Editing an antibody Fv against a Paenibacillus WGR domain-containing protein

The target was a WGR domain-containing protein from Paenibacillus, possibly a single domain of it. The site covered two helical stretches and an adjoining loop residue. Nothing was measured: all structures and outcomes here were computed predictions.

Target sequence: MMTIRHSIACDGSDVLVRETGLRSFEVSIQARINPLGKGNVLETFAGLEEAVAAAEHFCKLHAAAKEQGYHLEEGYFVKVDKPKHHVGRLLQERKSPDDLAALLLAQI

Starting Fv: VH: QVQLQQPGAELVKPGASVKLSCKASGYSLSTLIIHWVKQRPGRGLEWIGRIFPVIAWVAYNEKFKSKATLQVDKPSSTAYMQLSSLTSEDSAVYYCARGDLRRPSAFDYWGQGTTLTVSS VL: QAVVTQESALTTSPGETVTLTCRSSTGAVAEDHYANWVQEKPDHLFTGLIGGTSSRVPGVPARFSGSLIGDKAALTITGGQTEDEAIYFCALRFNDQYVFGGGTKLTVL

Folding the sequences together gives this model.
Amino acid sequence: MMTIRHSIACDGSDVLVRETGLRSFEVSIQARINPLGKGNVLETFAGLEEAVAAAEHFCKLHAAAKEQGYHLEEGYFVKVDKPKHHVGRLLQERKSPDDLAALLLAQI
Amino acid sequence: QVQLQQPGAELVKPGASVKLSCKASGYSLSTLIIHWVKQRPGRGLEWIGRIFPVIAWVAYNEKFKSKATLQVDKPSSTAYMQLSSLTSEDSAVYYCARGDLRRPSAFDYWGQGTTLTVSS
Amino acid sequence: QAVVTQESALTTSPGETVTLTCRSSTGAVAEDHYANWVQEKPDHLFTGLIGGTSSRVPGVPARFSGSLIGDKAALTITGGQTEDEAIYFCALRFNDQYVFGGGTKLTVL
């Protein structure tokens, strides 16, 4: 049974923190225009506060990536002819939005 | 040409707040980072924090998290630092400095500094 | 909390090579500390010189170079000039934090 514990509006989508079990909190994104859709799981965390912080952090990472022409596709920031960047790993690493922007500008 | 414009001086009373400005020109918003730095005589330089204006993301020095608030007004290309609950320890020269995400340097160009005096 | 340490003062002569160092209390300075060097001249005139250990800011004279030497970041001024008399600060990055050194006063006699 999934319980929504937190929701953040991010650029036409909602980032949700769902309690999915004991010490299990799923951060996902779903389009606001399709609220019944499952959305995309970004990462799972053991603590609620950690998951909420990650959800807020994702919104900043997403904004930084979007400014560089990337979009979100199945848990990755992607751009034509560029390497994919796994969002869950960026959240686990606590990558700052400006460091992500610098990485993306280098076009690795 | 990149330029950072700061007012030369501010005089404020203890307990008040002040909002220091840094107007940037000659840059691309998507690659700009603005740092704020405190200088007191004999105390060297202290990094206060940085703002990524295009998304308004901020990183703070932990020492300054309860003292300083960094903001940006994108239309005017002006960064702001608000300092709250002022004491004599806040009297200093405050600089903004520009970094560019395309380059590894964080402090390329500096404003002229604002001298803040907190006096009763 | 990391402490960044620099020589308090150094003296050189015109035409000589001088090396300023920047040490971290946390251990060896590495590329991921993104060492920056900044010059302060007497009227509170700050100029960036070097970032990311060795990358010269555009317009900075080629006599300024940055490197890692042993466990420290270093700023080398090759063929120093009288106008290079200034205070030089290094800044190191630790995660999202920048920490400045105490500054080195360089005198050119």

Numbering is sequential along each chain, and binder residues are marked VH or VL. One target stretch presented K60, A63, A64, E67 and Q68. The other, just after loop residue S96, presented P97, the acidic pair D98 and D99, and the nonpolar A101, A102 and L105. Each round edited the working design, meaning the best design so far, initially the starting Fv.

In round 1, VH I55V with VL D96Q rendered the binder far less potent in predicted binding. VH I55, in CDR-H2, had rested against target A63, A64 and P97, while VL D96, in CDR-L3, sat near the like charge of target D99. Valine trimmed a carbon and glutamine removed the charge, but the variant could not be placed reliably, so no contacts explained the loss.

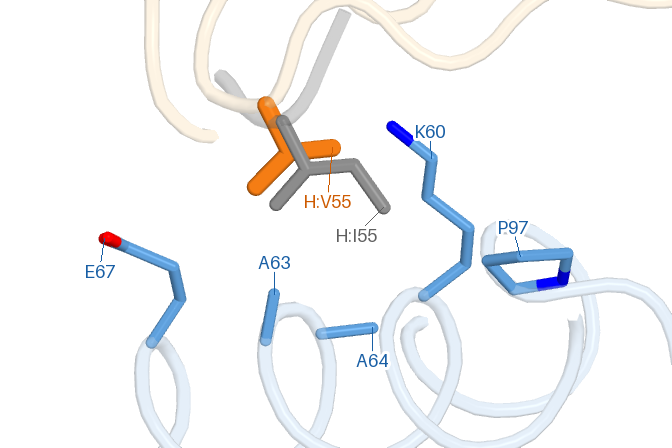
VH I55V near target A63, A64 and P97, with the old side chain gray, the new one orange and target residues blue. Each close-up shows one of several predicted models, with close polar atoms joined by dashes; the text follows the consensus of the predictions, so the two can differ.

Under round 2's VH I55V and VL D96G, predicted affinity went down sharply. Glycine also removed the charge beside target D99, though it may have made CDR-L3 too flexible. With no dependable model of the complex, its effect could not be separated from that of the shorter side chain at VH 55.

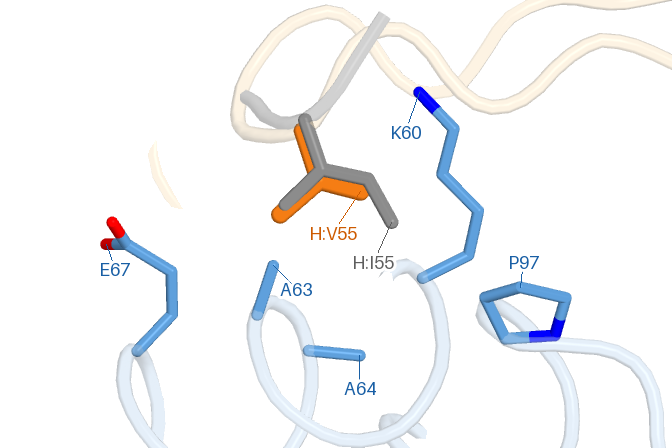
VH I55V among target K60, A63, A64, E67 and P97.

With VH I55R/L101I in place for round 3, modelled binding was much weaker than for the working design. VH L101, in CDR-H3, had lain against target D98, A102 and L105. Isoleucine moved its branch nearer the backbone, while arginine put a long, charged side chain where VH I55 had met alanines and a proline. Either could have spoiled the fit, but the new arrangement was uncertain.

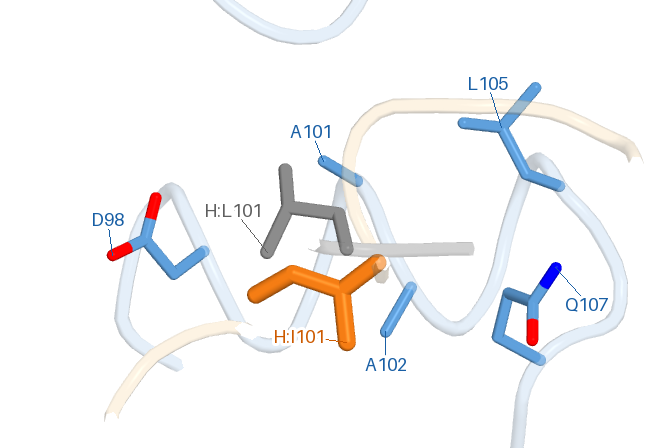
VH L101I beside target D98, A101, A102 and L105.

Round 4 combined VH F52Y/R102L with VL D96P. Judged against the working design, this variant's predicted hold was far looser. VH F52, in CDR-H2, had covered target P97, D98 and A101, and VH R102, in CDR-H3, had only grazed target L105. No clear binding orientation emerged. Proline may have distorted CDR-L3, though the added hydroxyl and the lost arginine could not be ruled out.

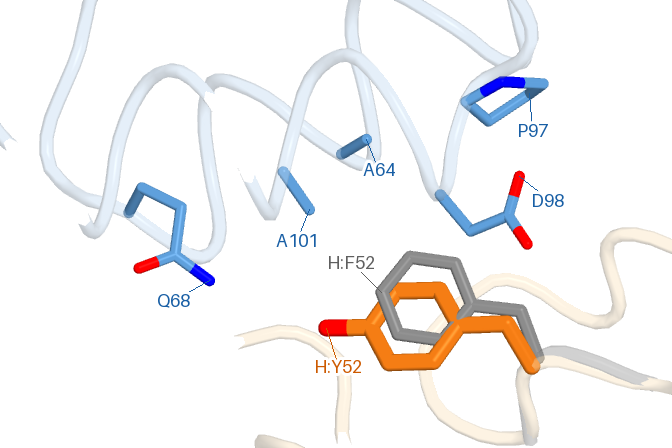
VH F52Y with target Q68, P97, D98 and A101.

In round 5, the variant carrying VH L101P and VL D96T was predicted to engage the target much less strongly than the working design did, and its position was unresolved. Proline restricts the backbone and lacks the reach that had taken VH L101 to target A102 and L105. Any relief from removing the acid near target D99 was apparently not enough.

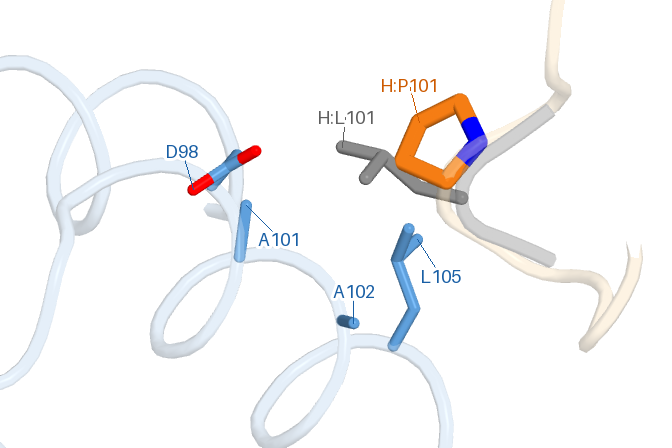
VH L101P facing target D98, A101, A102 and L105.

In round 6, VH T31V/I33T/F52Y rendered the binder more potent in predicted binding. In CDR-H1, VH V31 settled against target L105, which threonine had only brushed, plausibly because a methyl suits a leucine neighbour better than a hydroxyl does. VH T33 kept only a glancing contact with target D98, where isoleucine had packed. VH Y52 retained the ring's contacts with target P97, D98 and A101 and added a hydrogen bond to target Q68.

Elsewhere, the VH S30 backbone also bonded to target Q68, and VH R102 closed onto target L105. No single edit could be credited, and all three entered the working design.

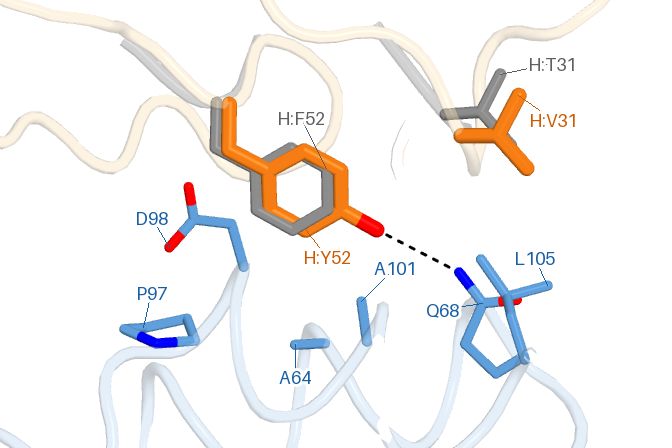
VH F52Y and VH T31V with target Q68, P97, D98, A101 and L105.

Under VH S30A/R102W in round 7, computed affinity fell steeply, leaving no trustworthy bound structure. VH S30 had bonded to target Q68 through its backbone, which alanine could in principle still do. A rigid tryptophan may have fitted poorly where the flexible VH R102 had lain against target L105, although the edits were not tested apart.

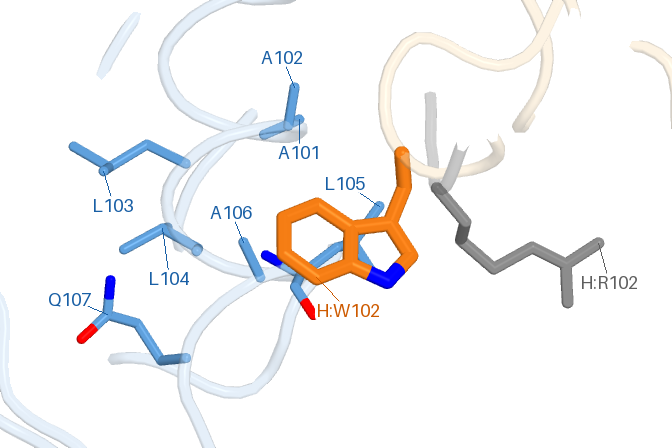
VH R102W near target A101, A102, L105 and A106.

With VH I55V/V58A in place for round 8, predicted binding was stronger than for the working design. VH V55 kept isoleucine's contacts with target A63, A64 and P97, and added both packing and a backbone hydrogen bond to target K60. The smaller side chain may have let CDR-H2 sit closer. VH 58 had no lasting target contact before or after, so any contribution from it was probably indirect. VH S30 gained contact with target E67, while VH Y52 lost its hydrogen bond to target Q68.

Both edits were kept. VH I55V had been part of the losses in rounds 1 and 2, suggesting that the surrounding sequence mattered.

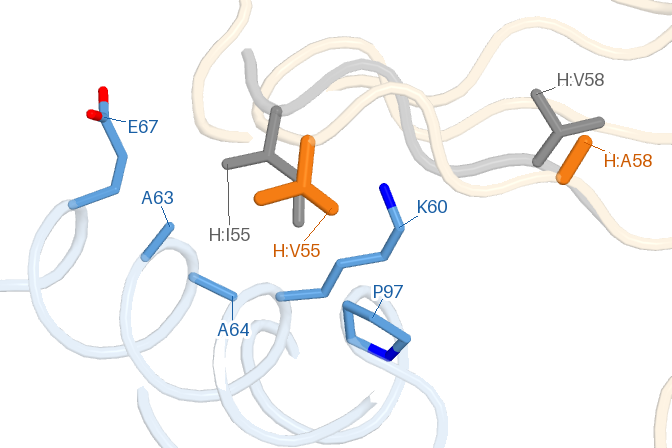
VH I55V/V58A with target K60, A63, A64, E67 and P97.

Round 9 brought VH A56V/L101Q and VL D96S. Against the working design, the variant's modelled hold was much looser, with no settled placement. VH A56 had just reached target K60, and valine may have crowded that spot. Glutamine put a polar amide where VH L101 had met target D98 and A102, and serine removed the acid near target D99.

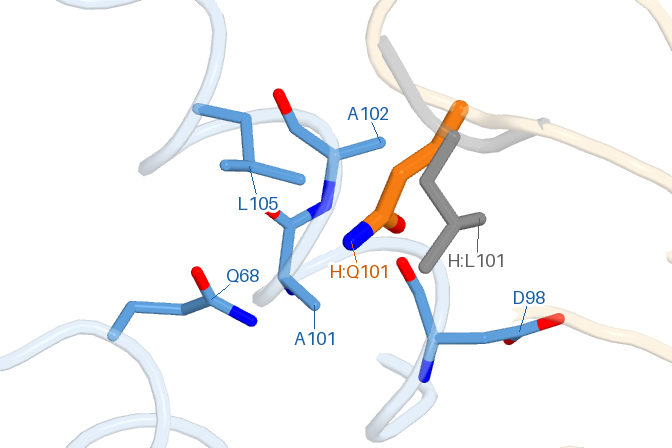
VH L101Q beside target D98, A101, A102 and L105.

The VH Y52L/L101M/R102G variant of round 10 engaged the target far less strongly in the prediction than the working design did. It gave up the aromatic ring over target P97, D98 and A101, the branched leucine at target D98 and A102, and the side chain that reached target L105. Lost packing was a likely cause, though the new contacts could not be established.

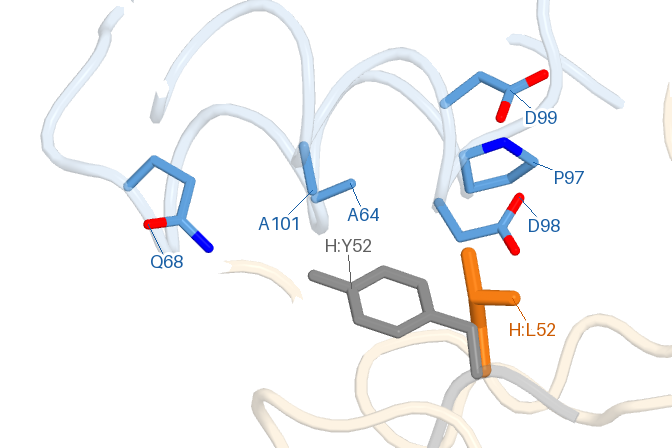
VH Y52L with target Q68, P97, D98 and A101.

In round 11, VH S30T/Y52T with VL R93L made the binder a far less potent one by prediction, with no reliable docking position. Leucine could not replace the salt bridge from VL R93 to target D99, and threonine was probably too small to cover target P97, D98 and A101 as VH Y52 had. VH S30T also added a branch beside target E67 and Q68.

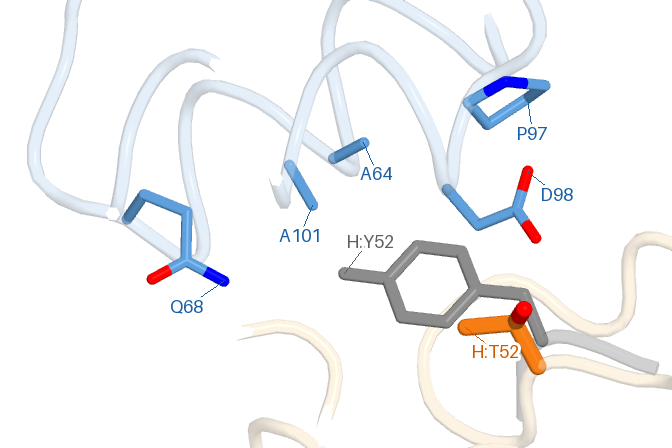
VH Y52T near target A64, Q68, P97, D98 and A101.

Under round 12's VH W57R/L101T, expected affinity dropped a long way. VH W57, in CDR-H2, had spanned both parts of the site, touching target K60, S96, P97 and D98. Arginine lacked that broad ring and may have been repelled by target K60, while threonine shortened the reach of VH 101 toward target D98 and A102. The resulting complex was too uncertain to check either idea.

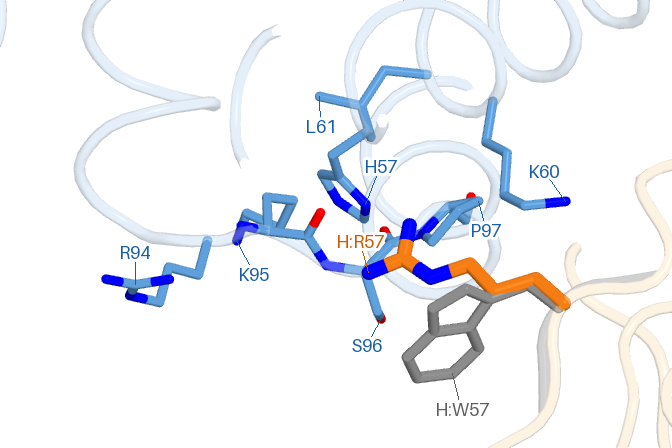
VH W57R among target K60, K95, S96 and P97.

With VH R50K/L101R in place for round 13, computed binding was far weaker than for the working design, and the geometry was unclear. VH R50 had formed a salt bridge with target D98. Lysine kept the charge but perhaps lacked the reach and flat, forked end needed there. Arginine at VH 101, despite the nearby acids, may have fitted target D98 and A102 less well than leucine.

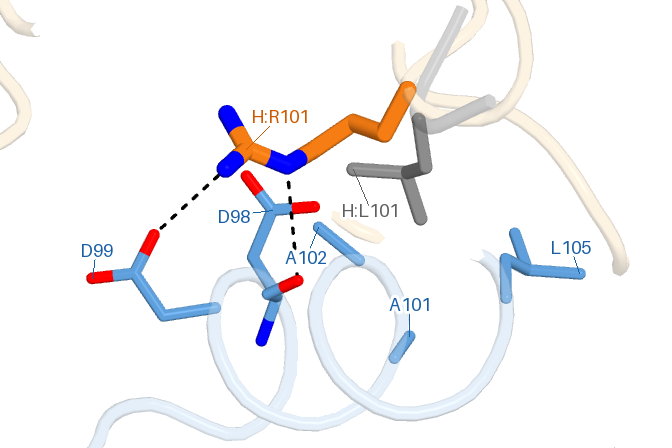
VH L101R facing target D98, D99, A102 and L105.

Round 14 tried VL R93S/D96N. Compared with the working design, its predicted grip was much looser. Asparagine removed the like charge near target D99, but serine removed the salt bridge to that same residue. No convincing interface was modelled, though the result fitted round 11 in suggesting that VL R93 mattered.

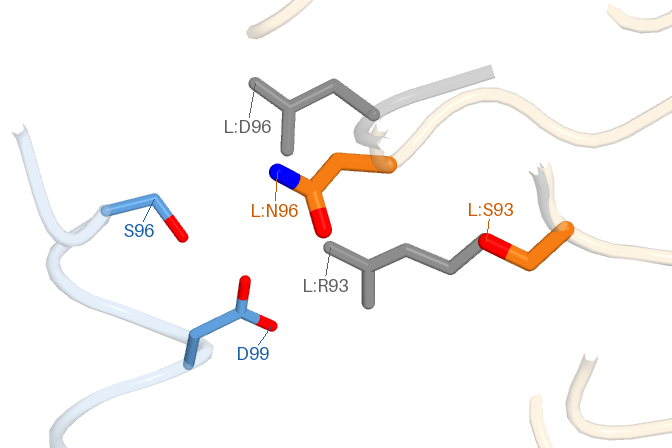
VL R93S/D96N beside target S96 and D99.

In round 15, the variant with VH P104L and VL D96Q was predicted to engage the target more strongly than the working design did. VL Q96 formed a hydrogen bond to target D99, replacing a likely repulsion with a neutral donor. VH L104, in CDR-H3, lightly touched target A102, whereas proline had made no stable contact. Both edits were carried forward, their separate shares unknown. VL D96Q had also appeared in the round 1 loss, with a different partner edit and background.

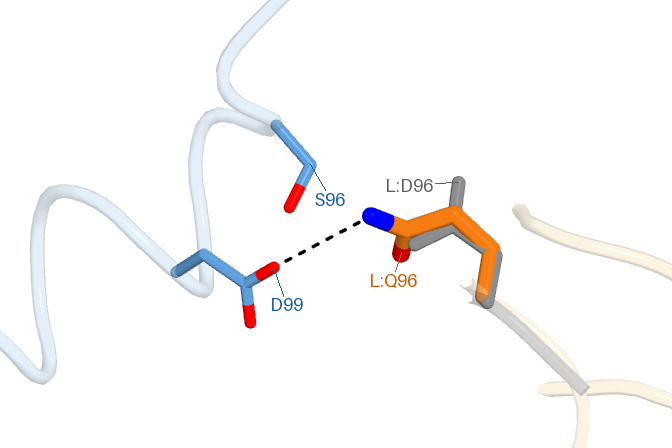
VL D96Q with target S96 and D99.

In round 16, VH V55T/L101M with VL Q96L rendered the binder much less potent in modelled binding. Leucine could not keep the hydrogen bond from VL Q96 to target D99. Threonine introduced a hydroxyl where VH V55 had nestled against target K60, A63 and P97, and methionine changed the shape facing target D98 and A102. Any of these might have contributed, and the variant had no well-defined place on the target.

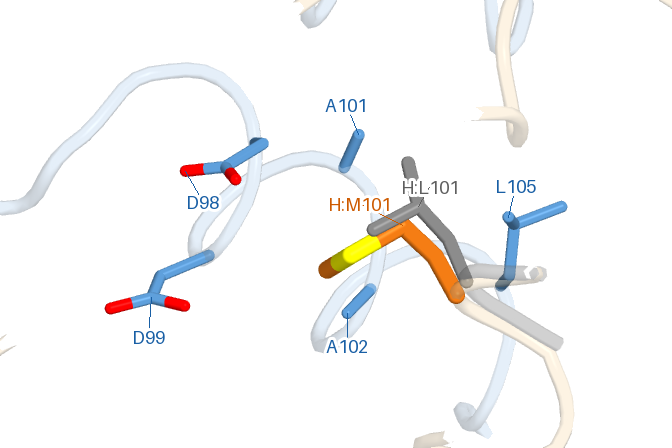
VH L101M near target D98, A101, A102 and L105.

Under VH V55E/R102D in round 17, predicted affinity went down greatly. Acids replaced the valine at target K60, A63 and P97 and the arginine at target L105. Burying their charges against largely nonpolar surfaces, in an already acidic site, was probably costly. The structure was too doubtful to show whether VH E55 could pair with target K60.

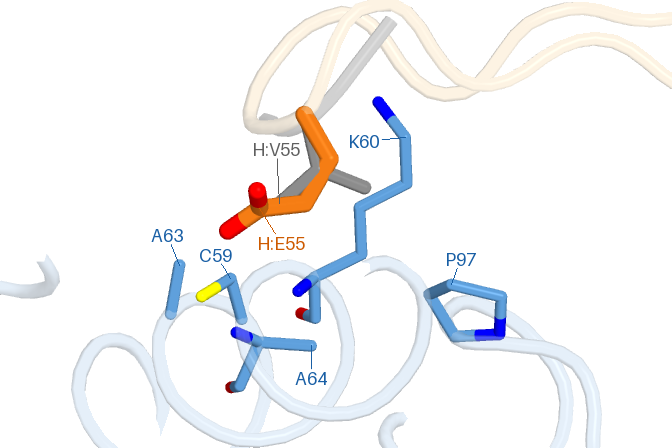
VH V55E among target K60, A63, A64 and P97.

The best design overall came from round 15. It carried VH T31V/I33T/F52Y/I55V/V58A/P104L and VL D96Q, had a confidently modelled interface, and was predicted to bind far better than the starting Fv.

Final Fv: VH: QVQLQQPGAELVKPGASVKLSCKASGYSLSVLTIHWVKQRPGRGLEWIGRIYPVVAWAAYNEKFKSKATLQVDKPSSTAYMQLSSLTSEDSAVYYCARGDLRRLSAFDYWGQGTTLTVSS VL: QAVVTQESALTTSPGETVTLTCRSSTGAVAEDHYANWVQEKPDHLFTGLIGGTSSRVPGVPARFSGSLIGDKAALTITGGQTEDEAIYFCALRFNQQYVFGGGTKLTVL

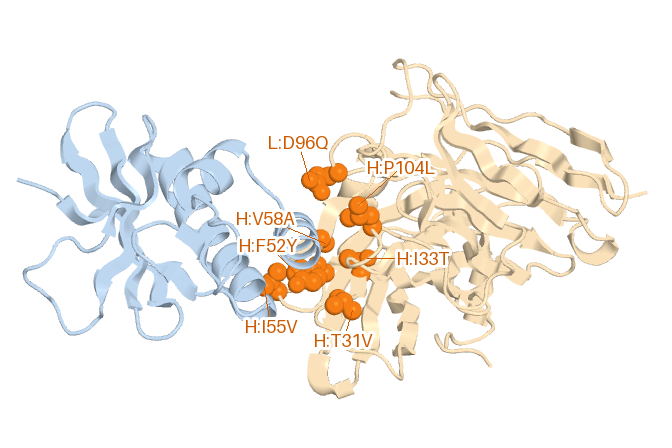
The whole final complex, with the target pale blue, the binder pale orange and side chains that differ from the start as orange spheres.

Taken together, the predictions favored complementary partners for the target's acidic pair: arginine at VH 50 for target D98, and arginine at VL 93 with glutamine at VL 96 for target D99. Around target P97 they favored aromatic rings, VH Y52 and VH W57, beside a compact nonpolar VH V55 whose backbone bonded to target K60. VH S30 and VH V54 met target E67, and the VH S30 backbone bonded to target Q68. Further along the site, the preferred arrangement had VH L101 against target D98 and A102, with VH V31 and VH R102 against target L105.

The predictions disfavored variants that replaced a salt-bridging arginine, removed either aromatic ring, put a polar or charged side chain at VH 55, or changed VH L101 or VH R102, even conservatively in the case of the leucine. Removing the acid at VL 96 did not guarantee a gain. Because every round changed several residues, these preferences applied to combinations, and the role of each position remained an inference.